Designing an antibody Fv against an archaeal HTH cro/C1-type domain-containing protein

Target sequence: MSASNSEDATTLIRRSLERELGLLEMKKRLTQEQIKEFERQYGMDSTEFIKRFEAGKLGDSQDCFEWWGLLRGLGAIEKEIKKARAVLFS

Starting Fv: VH: EVQLQQSGGELAKPGASVKMSCKSSGYDFTSFNLHWAKQAAGAGLEWIGYIAPRKGTTAYNAAFKGKATLAADKSSSTAYMAAAALTSEDSAVYYCARLTLGEDNYWGQGTTLTVSS VL: DVLMTQAPLTLPVSLGDQASISCRSSQALVNRRGIDVLEWYLQKPGQSPALLIYKASERASGVPDRFSGSGSGTDFTLKISRVEAEDLGVYYCFQDLHEPSTFGGGTKLEIK

Structure prediction before any mutation:
Amino acid sequence: MSASNSEDATTLIRRSLERELGLLEMKKRLTQEQIKEFERQYGMDSTEFIKRFEAGKLGDSQDCFEWWGLLRGLGAIEKEIKKARAVLFS
Amino acid sequence: EVQLQQSGGELAKPGASVKMSCKSSGYDFTSFNLHWAKQAAGAGLEWIGYIAPRKGTTAYNAAFKGKATLAADKSSSTAYMAAAALTSEDSAVYYCARLTLGEDNYWGQGTTLTVSS
Amino acid sequence: DVLMTQAPLTLPVSLGDQASISCRSSQALVNRRGIDVLEWYLQKPGQSPALLIYKASERASGVPDRFSGSGSGTDFTLKISRVEAEDLGVYYCFQDLHEPSTFGGGTKLEIK
């Protein structure tokens, strides 16, 4: 009952999605920064890391699981950003 | 076998530019960072910066921003360092190196740059 | 920038002596996993630097066991138990944990 005016409800939903997109973009940047730290520290890019990790050529260290988890999380964040943009700018 | 082969020595006049190369072999060039370091005659080693060849990501020591430019050519597995507005203070041996957290560290043989008046 | 201070700058020795080289950093070199990200290099005359020690205490392949690294945090030491003629040159500590990466000023190991 809060939004019997369809224009008011549409405006609220749009502003909420814009805030969510902003949060997703910030989370993306933070995730990318953490991945960059691993790449810099290990001297290899994430494509090489994934290849070695999945082939069992790296140890099962906490760093390896954290790096891999960050890469998967980035993919999920990017997917959510794409969905939010599709709604906002369709 | 991992090898980093650097280009030959350079003689330059003040104010000129130079571009030296570091050709990689024995590994996937795009998978590892390449670092550059300077060693002036009788001096220690000074880090210039690195390049990550897959995306071209670079970072520089602030002392070399505006002096050095790093680039990578994936098709030839070759990294480059260019230096502009040369002075006698740029005379040094320049090294490229593939550095990792472990023991897989490889250095080129160095390129000597001499800037004379 | 992380300042890497080596001592001594010149270390004259007789063959067979023990040698000890210190490296102090202005910031801790331990990463989030508790690994000291510190390396030692030897540069012989006319040559590129060659890795001796990584992770503060691990000998690189082919490095004689007379070389040992120790220390943690900000204080690190390289020891040579019995100096041989092939050990002469300049020793550098190096950190690649904090940007910009930095080298120590070097320690020249030479015969008395």
């Amino acid at each position: 009952m809060s939004a019997s005016n369809s224009e008011d409800a549409t405006t609220l939903i749009r502003r909420s999605l814009e805030r969510e997109l902003g949060l997703l973009e910030m989370k993306k940047r933070l995730t990318q920064e953490q991945i960059k730290e691993f790449e810099r520290q290990y001297g290899m890019d994430s494509t090489e890391f994934i290849k070695r990790f999945e082939a069992g050529k790296l140890g099962d260290s906490q760093d390896c699981f954290e790096w891999w988890g960050l890469l998967r999380g980035l993919g999920a964040i990017e997917k959510e950003i794409k969905k939010a943009r599709a709604v906002l700018f369709s | 076998e991992v090898q980093l082969q650097q280009s030959g020595g350079e003689l330059a006049k003040p104010g000129a530019s130079v571009k030296m190369s570091c050709k990689s072999s024995g590994y996937d060039f795009t998978s590892f960072n390449l670092h550059w370091a300077k060693q002036a005659a009788g001096a220690g080693l000074e880090w210039i910066g690195y390049i990550a060849p897959r995306k071209g990501t670079t970072a520089y020591n602030a002392a070399f921003k505006g002096k050095a430019t790093l680039a990578a050519d994936k098709s030839s597995s070759t990294a480059y360092m260019a230096a502009a507005a040369l002075t006698s203070e740029d005379s040094a041996v320049y090294y490229c190196a593939r550095l990792t957290l472990g023991e897989d560290n490889y250095w080129g043989q160095g390129t000597t740059l001499t800037v004379s008046s | 920038d992380v300042l890497m201070t080596q001592a001594p700058l010149t270390l004259p020795v007789s063959l067979g002596d023990q040698a000890s080289i210190s490296c102090r950093s202005s910031q801790a070199l331990v990463n989030r996993r508790g690994i000291d990200v510190l390396e030692w290099y030897l540069q012989k005359p006319g040559q590129s630097p060659a890795l001796l020690i990584y992770k503060a205490s691990e000998r690189a392949s082919g490095v004689p066991d007379r070389f040992s690294g120790s220390g943690s945090g900000t204080d690190f030491t390289l020891k040579i138990s019995r100096v041989e003629a092939e050990d002469l040159g300049v020793y550098y500590c190096f950190q690649d944990l904090h940007e910009p990466s930095t080298f120590g000023g070097g320690t020249k190991l030479e015969i008395k």

The target is an HTH cro/C1-type domain-containing protein from Archaea, and the sequence may cover just one domain. The site centres on a short loop, Gly43, Met44 and Asp45. The helix before it contributes Lys36 and Phe38 through Tyr42, the helix after it includes Thr47, Glu48 and Arg52, and a later helical stretch adds Asp63 and Glu66. Binder residues carry H: or L: for the heavy or light chain, while target residues have no prefix. Numbering is sequential along each chain.

In the starting Fv, H:Ser31 and H:Asn33 of CDR-H1 make backbone hydrogen bonds to the target loop, and H:Phe32 lies against Met44 and Glu48. H:Arg54 pairs with Asp45, H:Tyr50 rests against Arg40, and H:Leu101 meets Tyr42. The light chain mostly supplies charge pairs, with CDR-L1 facing Asp63 and Glu66 and CDR-L3 facing Arg40.

All structures and binding changes here come from a computational model, and none is measured. Each step makes one change to the working design, meaning the best one so far, and is compared with it.

1. It seems from the prediction that H:Ser31Lys, placed in the starting design, is unfavorable to binding. The serine has a backbone hydrogen bond with Asp45 and sits against Glu48, to which it also hydrogen-bonds. Lysine might look like a natural partner for these acids, but the variant gives no reliable pose, so its contacts are unknown. Possibly the long side chain does not fit where the backbones come so close. Serine stays.

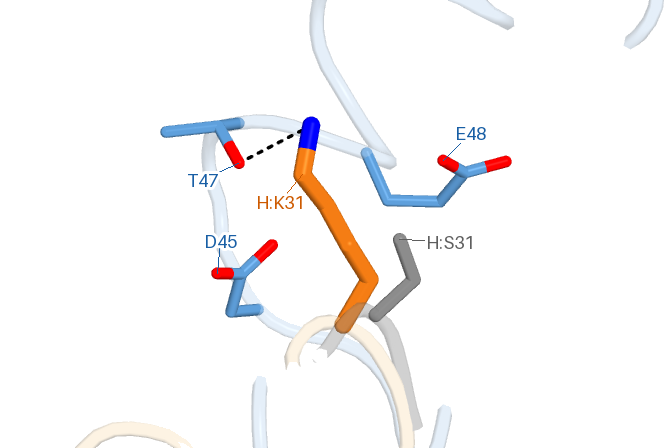
H:Ser31Lys beside Asp45, Thr47 and Glu48, with the old side chain gray, the new one orange and target residues blue. The close-ups each come from a single predicted structure, whose polar contacts are dashed; the description keeps to bonds found in a majority of the models.

2. For the Fv in complex with the target, H:Leu101Val is predicted to reduce affinity. This CDR-H3 leucine rests against the ring of Tyr42. Valine is also hydrophobic, but it is shorter and branches nearer the backbone, so it may fail to reach the ring. That is only an inference, since the variant cannot be placed with confidence. Leucine is kept.

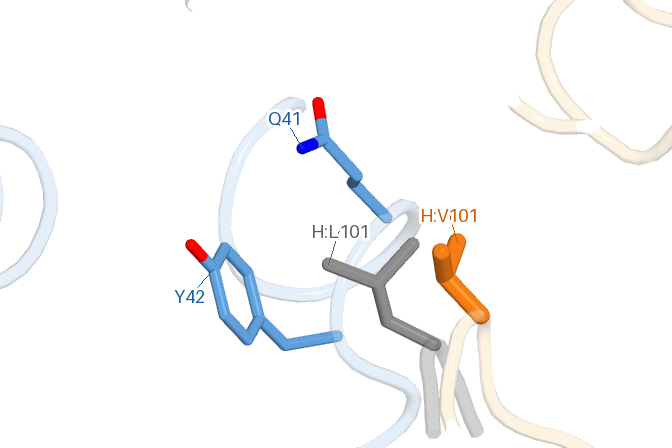
H:Leu101Val near Gln41 and Tyr42, with the variant laid onto the earlier design's pose.

3. Scored H:Tyr50Thr. Predicted verdict: loss. The CDR-H2 tyrosine lies against Arg40, and an aromatic face is a good surface for a long arginine side chain. Threonine keeps a hydroxyl but gives up that face, which may be the cost, although the modelled complex is too uncertain to show it. The change is dropped.

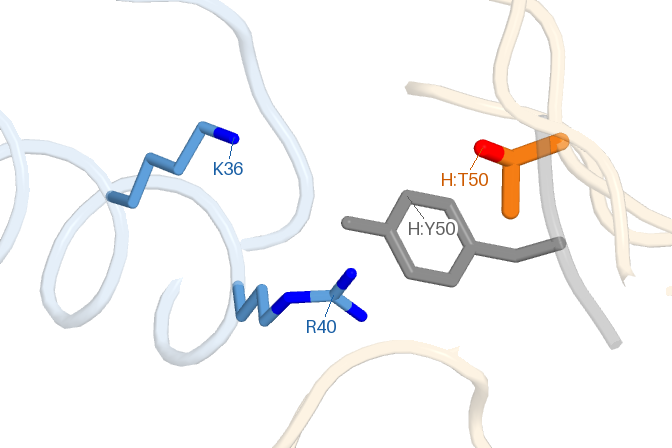
H:Tyr50Thr with target residues Lys36 and Arg40.

4. H:Asn33Phe probably improves binding, according to the model. The asparagine touches only Gly43. Phenylalanine keeps that contact and the backbone hydrogen bond to Gly43, and extends across Glu39 and Arg40, while H:Leu101 picks up Gln41. Glycine has no side chain, so it plausibly leaves room for a ring to settle against the end of the helix. H:Phe33 enters the working design.

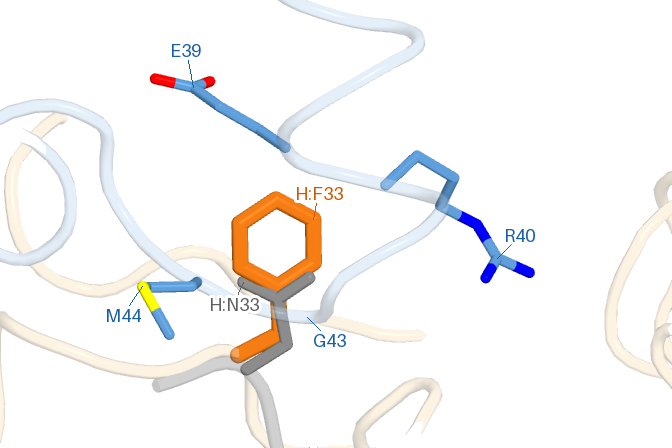
H:Asn33Phe with Glu39, Arg40, Gly43 and Met44 of the target.

5. In the working design, H:Phe32Gln appears unfavorable to predicted binding. The ring lies against Met44 and Glu48, whereas glutamine only grazes Tyr42, Gly43, Met44 and Arg52. H:Ser31 loses its hydrogen bonds to Asp45 and Glu48, H:Phe33 trades Arg40 for Met44, and H:Asp28 comes close to the like-charged Glu48. A new salt bridge from H:Arg54 to Glu48 evidently does not compensate. The ring probably both covers the methionine and holds CDR-H1 in position, and it stays.

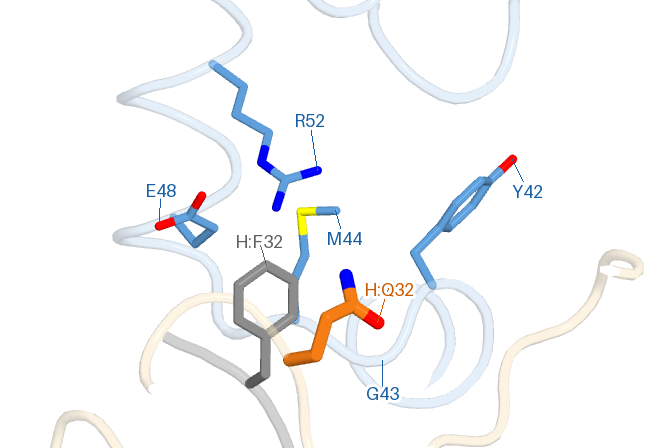
H:Phe32Gln among Tyr42, Gly43, Met44, Glu48 and Arg52.

6. L:Ser101Ala is computed to be an affinity-neutral change. This CDR-L3 serine hydrogen-bonds to Arg40, and alanine makes no lasting contact. The salt bridge from L:Glu99 to Arg40 also goes, as does the contact of H:Leu101 with Gln41, but L:Asp96 and L:Leu97 gain backbone hydrogen bonds to Arg40. The arginine seems able to swap partners within the loop at little cost. With nothing gained, serine remains.

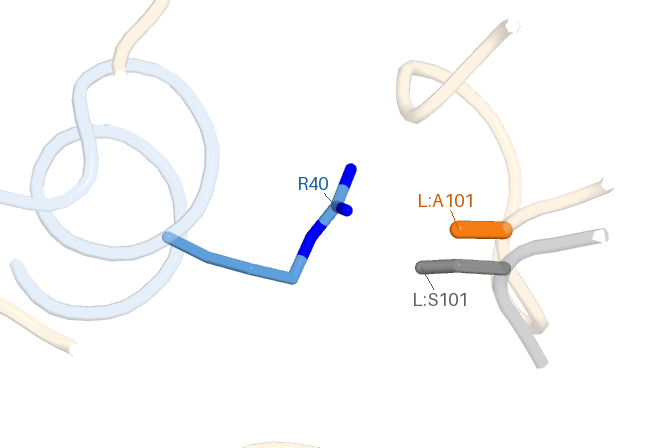
L:Ser101Ala next to the target's Arg40.

7. Scored L:Arg32Ser. Predicted verdict: neutral. In the working design this CDR-L1 arginine touches Phe38 and forms a salt bridge with Glu66, and serine keeps neither interaction. The pair may be worth little because water competes for surface charges, or because neighbouring L:Arg33 also reaches Glu66. The working design is unchanged.

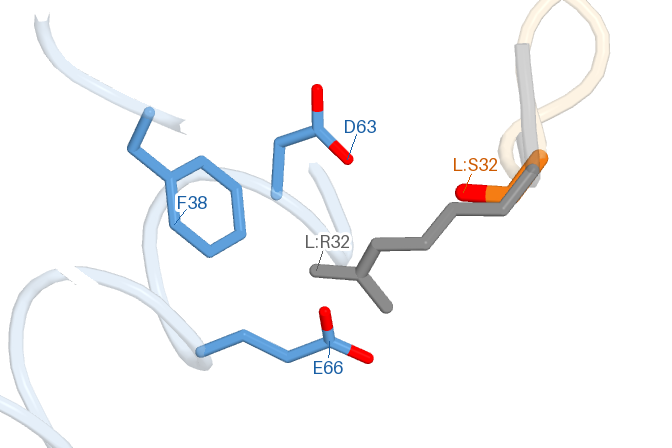
L:Arg32Ser with target residues Phe38, Asp63 and Glu66.

8. L:Arg33Leu probably impairs binding, going by the prediction. This arginine lies along Gln62 and Asp63 and forms salt bridges with Asp63 and Glu66. Leucine still touches Gln62 and Asp63 and adds Phe38, but cannot pair with either acid. Elsewhere, L:Asp96 gains a backbone hydrogen bond to Arg40 and H:Leu101 loses Gln41. The likely lesson is that this acidic patch needs a positive partner more than hydrophobic cover, and arginine stays.

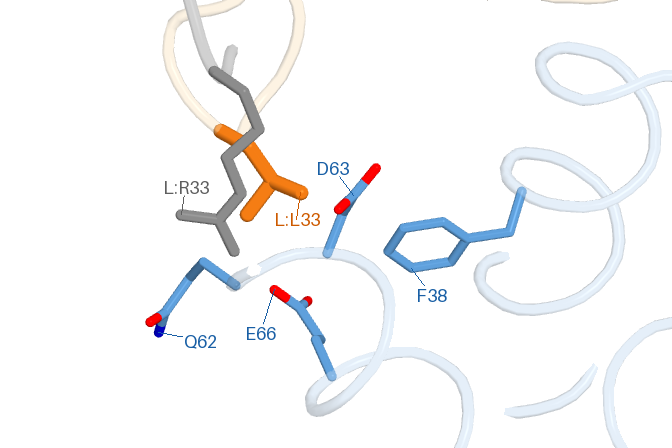
L:Arg33Leu with Phe38, Gln62, Asp63 and Glu66.

9. It seems that H:Thr57Tyr, placed in the working design, is favorable to modelled binding. The CDR-H2 threonine has no stable contact, whereas tyrosine reaches Lys36, whose long aliphatic stem suits a ring. H:Lys55 also gains salt bridges with Glu39 and Asp45, so part of the benefit may come from how the whole loop sits. Arg40 changes partners again, losing its bonds to L:Glu99 and L:Ser101 and gaining a backbone hydrogen bond with L:Leu97. H:Tyr57 is carried forward alongside H:Phe33.

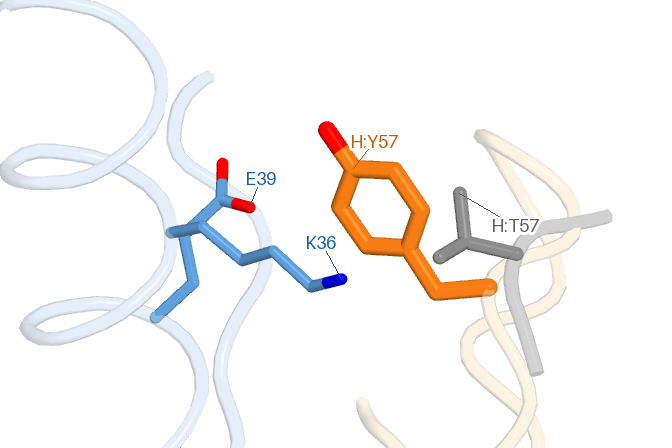
H:Thr57Tyr beside the target's Lys36 and Glu39.

10. For the complex, H:Arg54Ser is expected to be an affinity-reducing change. The CDR-H2 arginine lies over Asp45 and Thr47 and forms a salt bridge with Asp45. Serine still touches Asp45 and hydrogen-bonds to it, but lacks the charge and no longer reaches Thr47. Either loss could matter, and the return of the salt bridge from L:Glu99 to Arg40 does not make up for them. Arginine is retained.

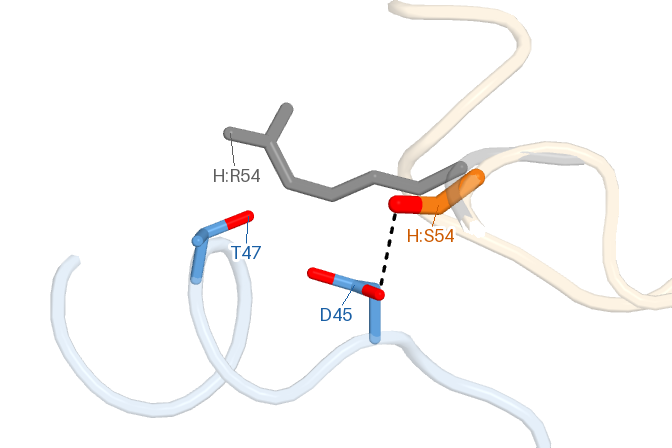
H:Arg54Ser with Asp45 and Thr47 of the target.

11. Scored H:Phe32Ile. Predicted verdict: large loss. By now the phenylalanine spans Met44, Glu48 and Arg52, and isoleucine holds only Met44. H:Asp28 again approaches Glu48, H:Lys55 loses its salt bridges, and H:Tyr57 leaves Lys36. New contacts of H:Phe33 with Asp45 and H:Thr100 with Tyr42 do not rescue it. Taken with step 5, this suggests that the position needs a broad, flat ring and that hydrophobicity alone is insufficient. The change is discarded.

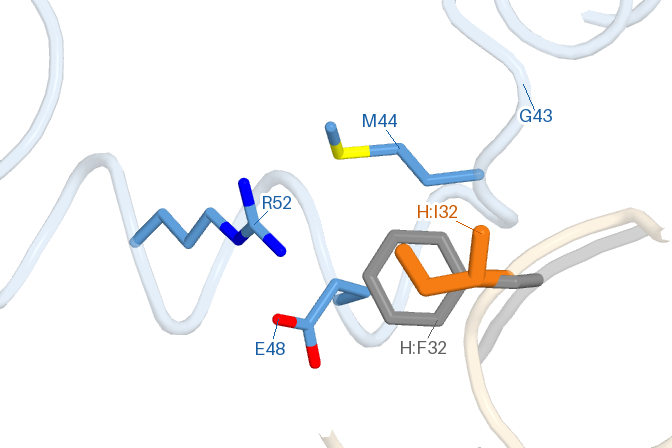
H:Phe32Ile with Gly43, Met44, Glu48 and Arg52.

12. H:Tyr57Lys probably impairs binding, and the computed drop is large. The contact with Lys36 disappears, the new lysine finds no steady partner, and the Fv shifts on the target. H:Ser31 loses its backbone bond with Asp45, H:Phe32 leaves Glu48 and H:Phe33 leaves Arg40. In the new pose H:Ser31 bonds to Arg52, H:Phe33 touches Asp45 and H:Arg54 pairs with Glu48. Repulsion from Lys36 may add to the cost of losing the ring. Tyrosine stays.

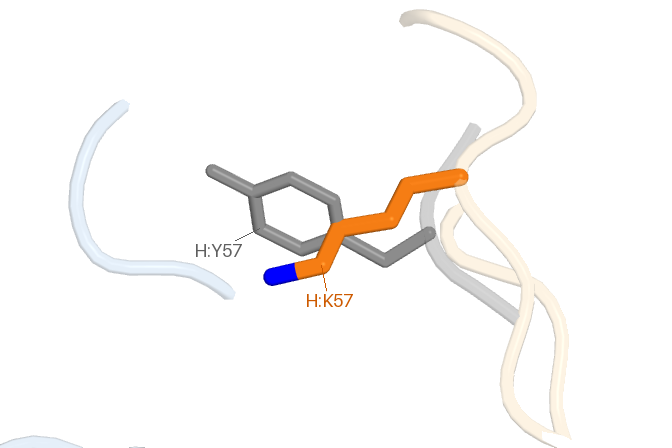
H:Tyr57Lys with the old binder laid onto the new pose and no target residue close enough to be drawn.

13. H:Phe32Trp appears inconsequential for predicted binding. Tryptophan covers Met44, Glu48 and Arg52 just as phenylalanine does, which supports the idea that an aromatic face is what glutamine and isoleucine lack. Arg40 returns to L:Glu99 and L:Ser101 and releases L:Leu97. The larger ring brings no clear advantage, so phenylalanine is kept.

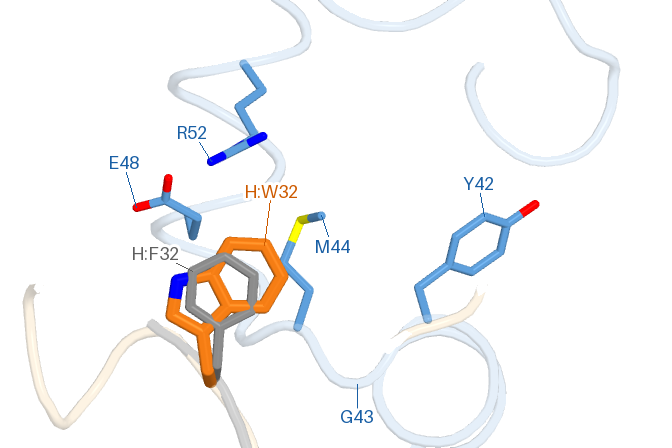
H:Phe32Trp among Tyr42, Gly43, Met44, Glu48 and Arg52.

14. In the modelled complex, L:Leu97Trp is an affinity-neutral change. This CDR-L3 position has a backbone hydrogen bond to Arg40, which survives the change of side chain. Tryptophan adds a contact with Gln41, and the contacts do not explain why that earns nothing. Leucine remains.

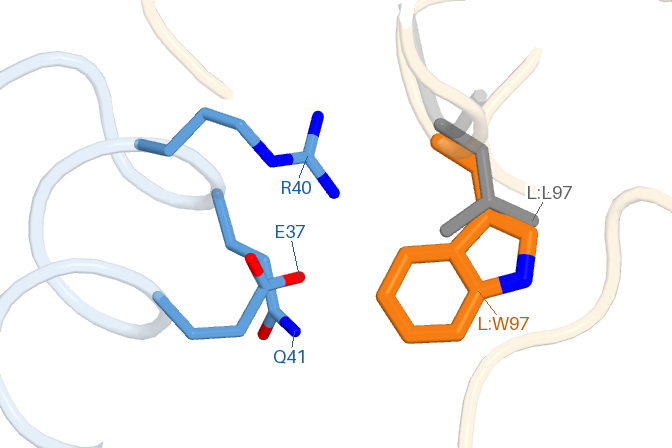
L:Leu97Trp with target residues Glu37, Arg40 and Gln41.

15. Scored H:Ala52Asn. Predicted verdict: gain. The CDR-H2 alanine makes no persistent contact, while asparagine hydrogen-bonds to Asp45, already the partner of H:Arg54 and H:Lys55. A small neutral donor plausibly suits this spot because it serves the acid without crowding in more positive charge. H:Tyr57 also gains a hydrogen bond to Glu39, which may contribute. H:Asn52 joins the working design.

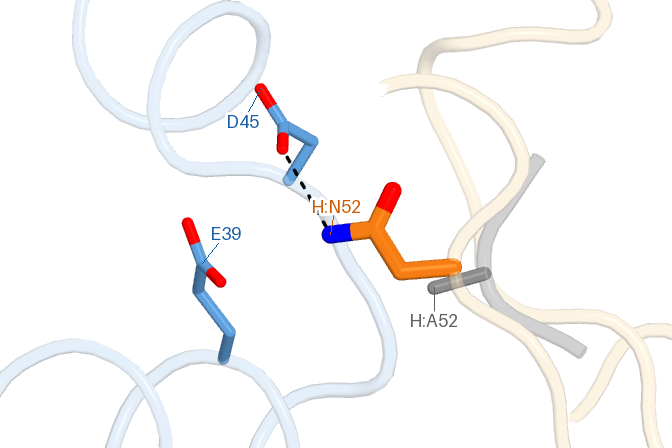
H:Ala52Asn beside Glu39 and Asp45.

16. L:Asp96Asn probably makes no difference to binding in the model. This aspartate forms a salt bridge with Arg40 in the starting Fv, but in the working design its link is a backbone hydrogen bond. Asparagine only brushes Arg40, so neither that bond nor the negative charge seems to count for much here. Aspartate stays.

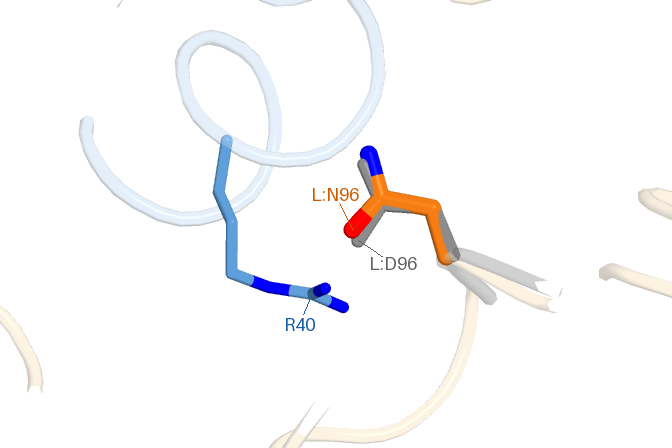
L:Asp96Asn next to the target's Arg40.

The best design overall is the one from step 15, H:Asn33Phe/H:Ala52Asn/H:Thr57Tyr. It is predicted to bind far better than the starting Fv, with moderate confidence in the modelled interface.

Final Fv: VH: EVQLQQSGGELAKPGASVKMSCKSSGYDFTSFFLHWAKQAAGAGLEWIGYINPRKGYTAYNAAFKGKATLAADKSSSTAYMAAAALTSEDSAVYYCARLTLGEDNYWGQGTTLTVSS VL: DVLMTQAPLTLPVSLGDQASISCRSSQALVNRRGIDVLEWYLQKPGQSPALLIYKASERASGVPDRFSGSGSGTDFTLKISRVEAEDLGVYYCFQDLHEPSTFGGGTKLEIK

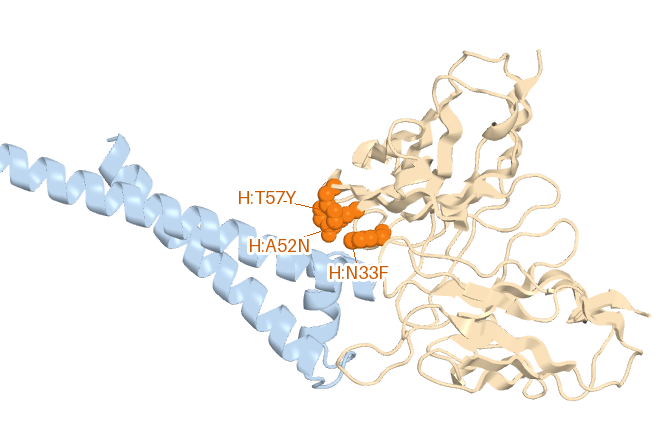
The whole final complex, with the target pale blue, the binder pale orange and the side chains that differ from the start as orange spheres.

So what does this target want? The predictions favor a binder whose CDR-H1 and CDR-H2 grip the loop from Gly43 to Asp45 and the helix ends beside it. In CDR-H1, that means a small serine at H:31, phenylalanine or tryptophan at H:32 over Met44, Glu48 and Arg52, and phenylalanine at H:33 over Gly43, with the backbone hydrogen bonds intact. In CDR-H2, they favor donors and positive charges around Asp45 (H:Asn52, H:Arg54 and, judging from contacts alone, H:Lys55), plus tyrosines at H:50 against Arg40 and at H:57 against Lys36 and Glu39. Beyond this core, they favor leucine at H:101 for Tyr42 and arginine at L:33 for Asp63.

The single changes tried at L:32, L:96, L:97 and L:101 leave predicted binding about the same, so these positions look more forgiving. The changes to avoid are removing the ring at H:32, H:50 or H:57, shortening H:Leu101, removing the charge at H:54 or L:33, and placing lysine at H:31 or H:57, however inviting the nearby acids look.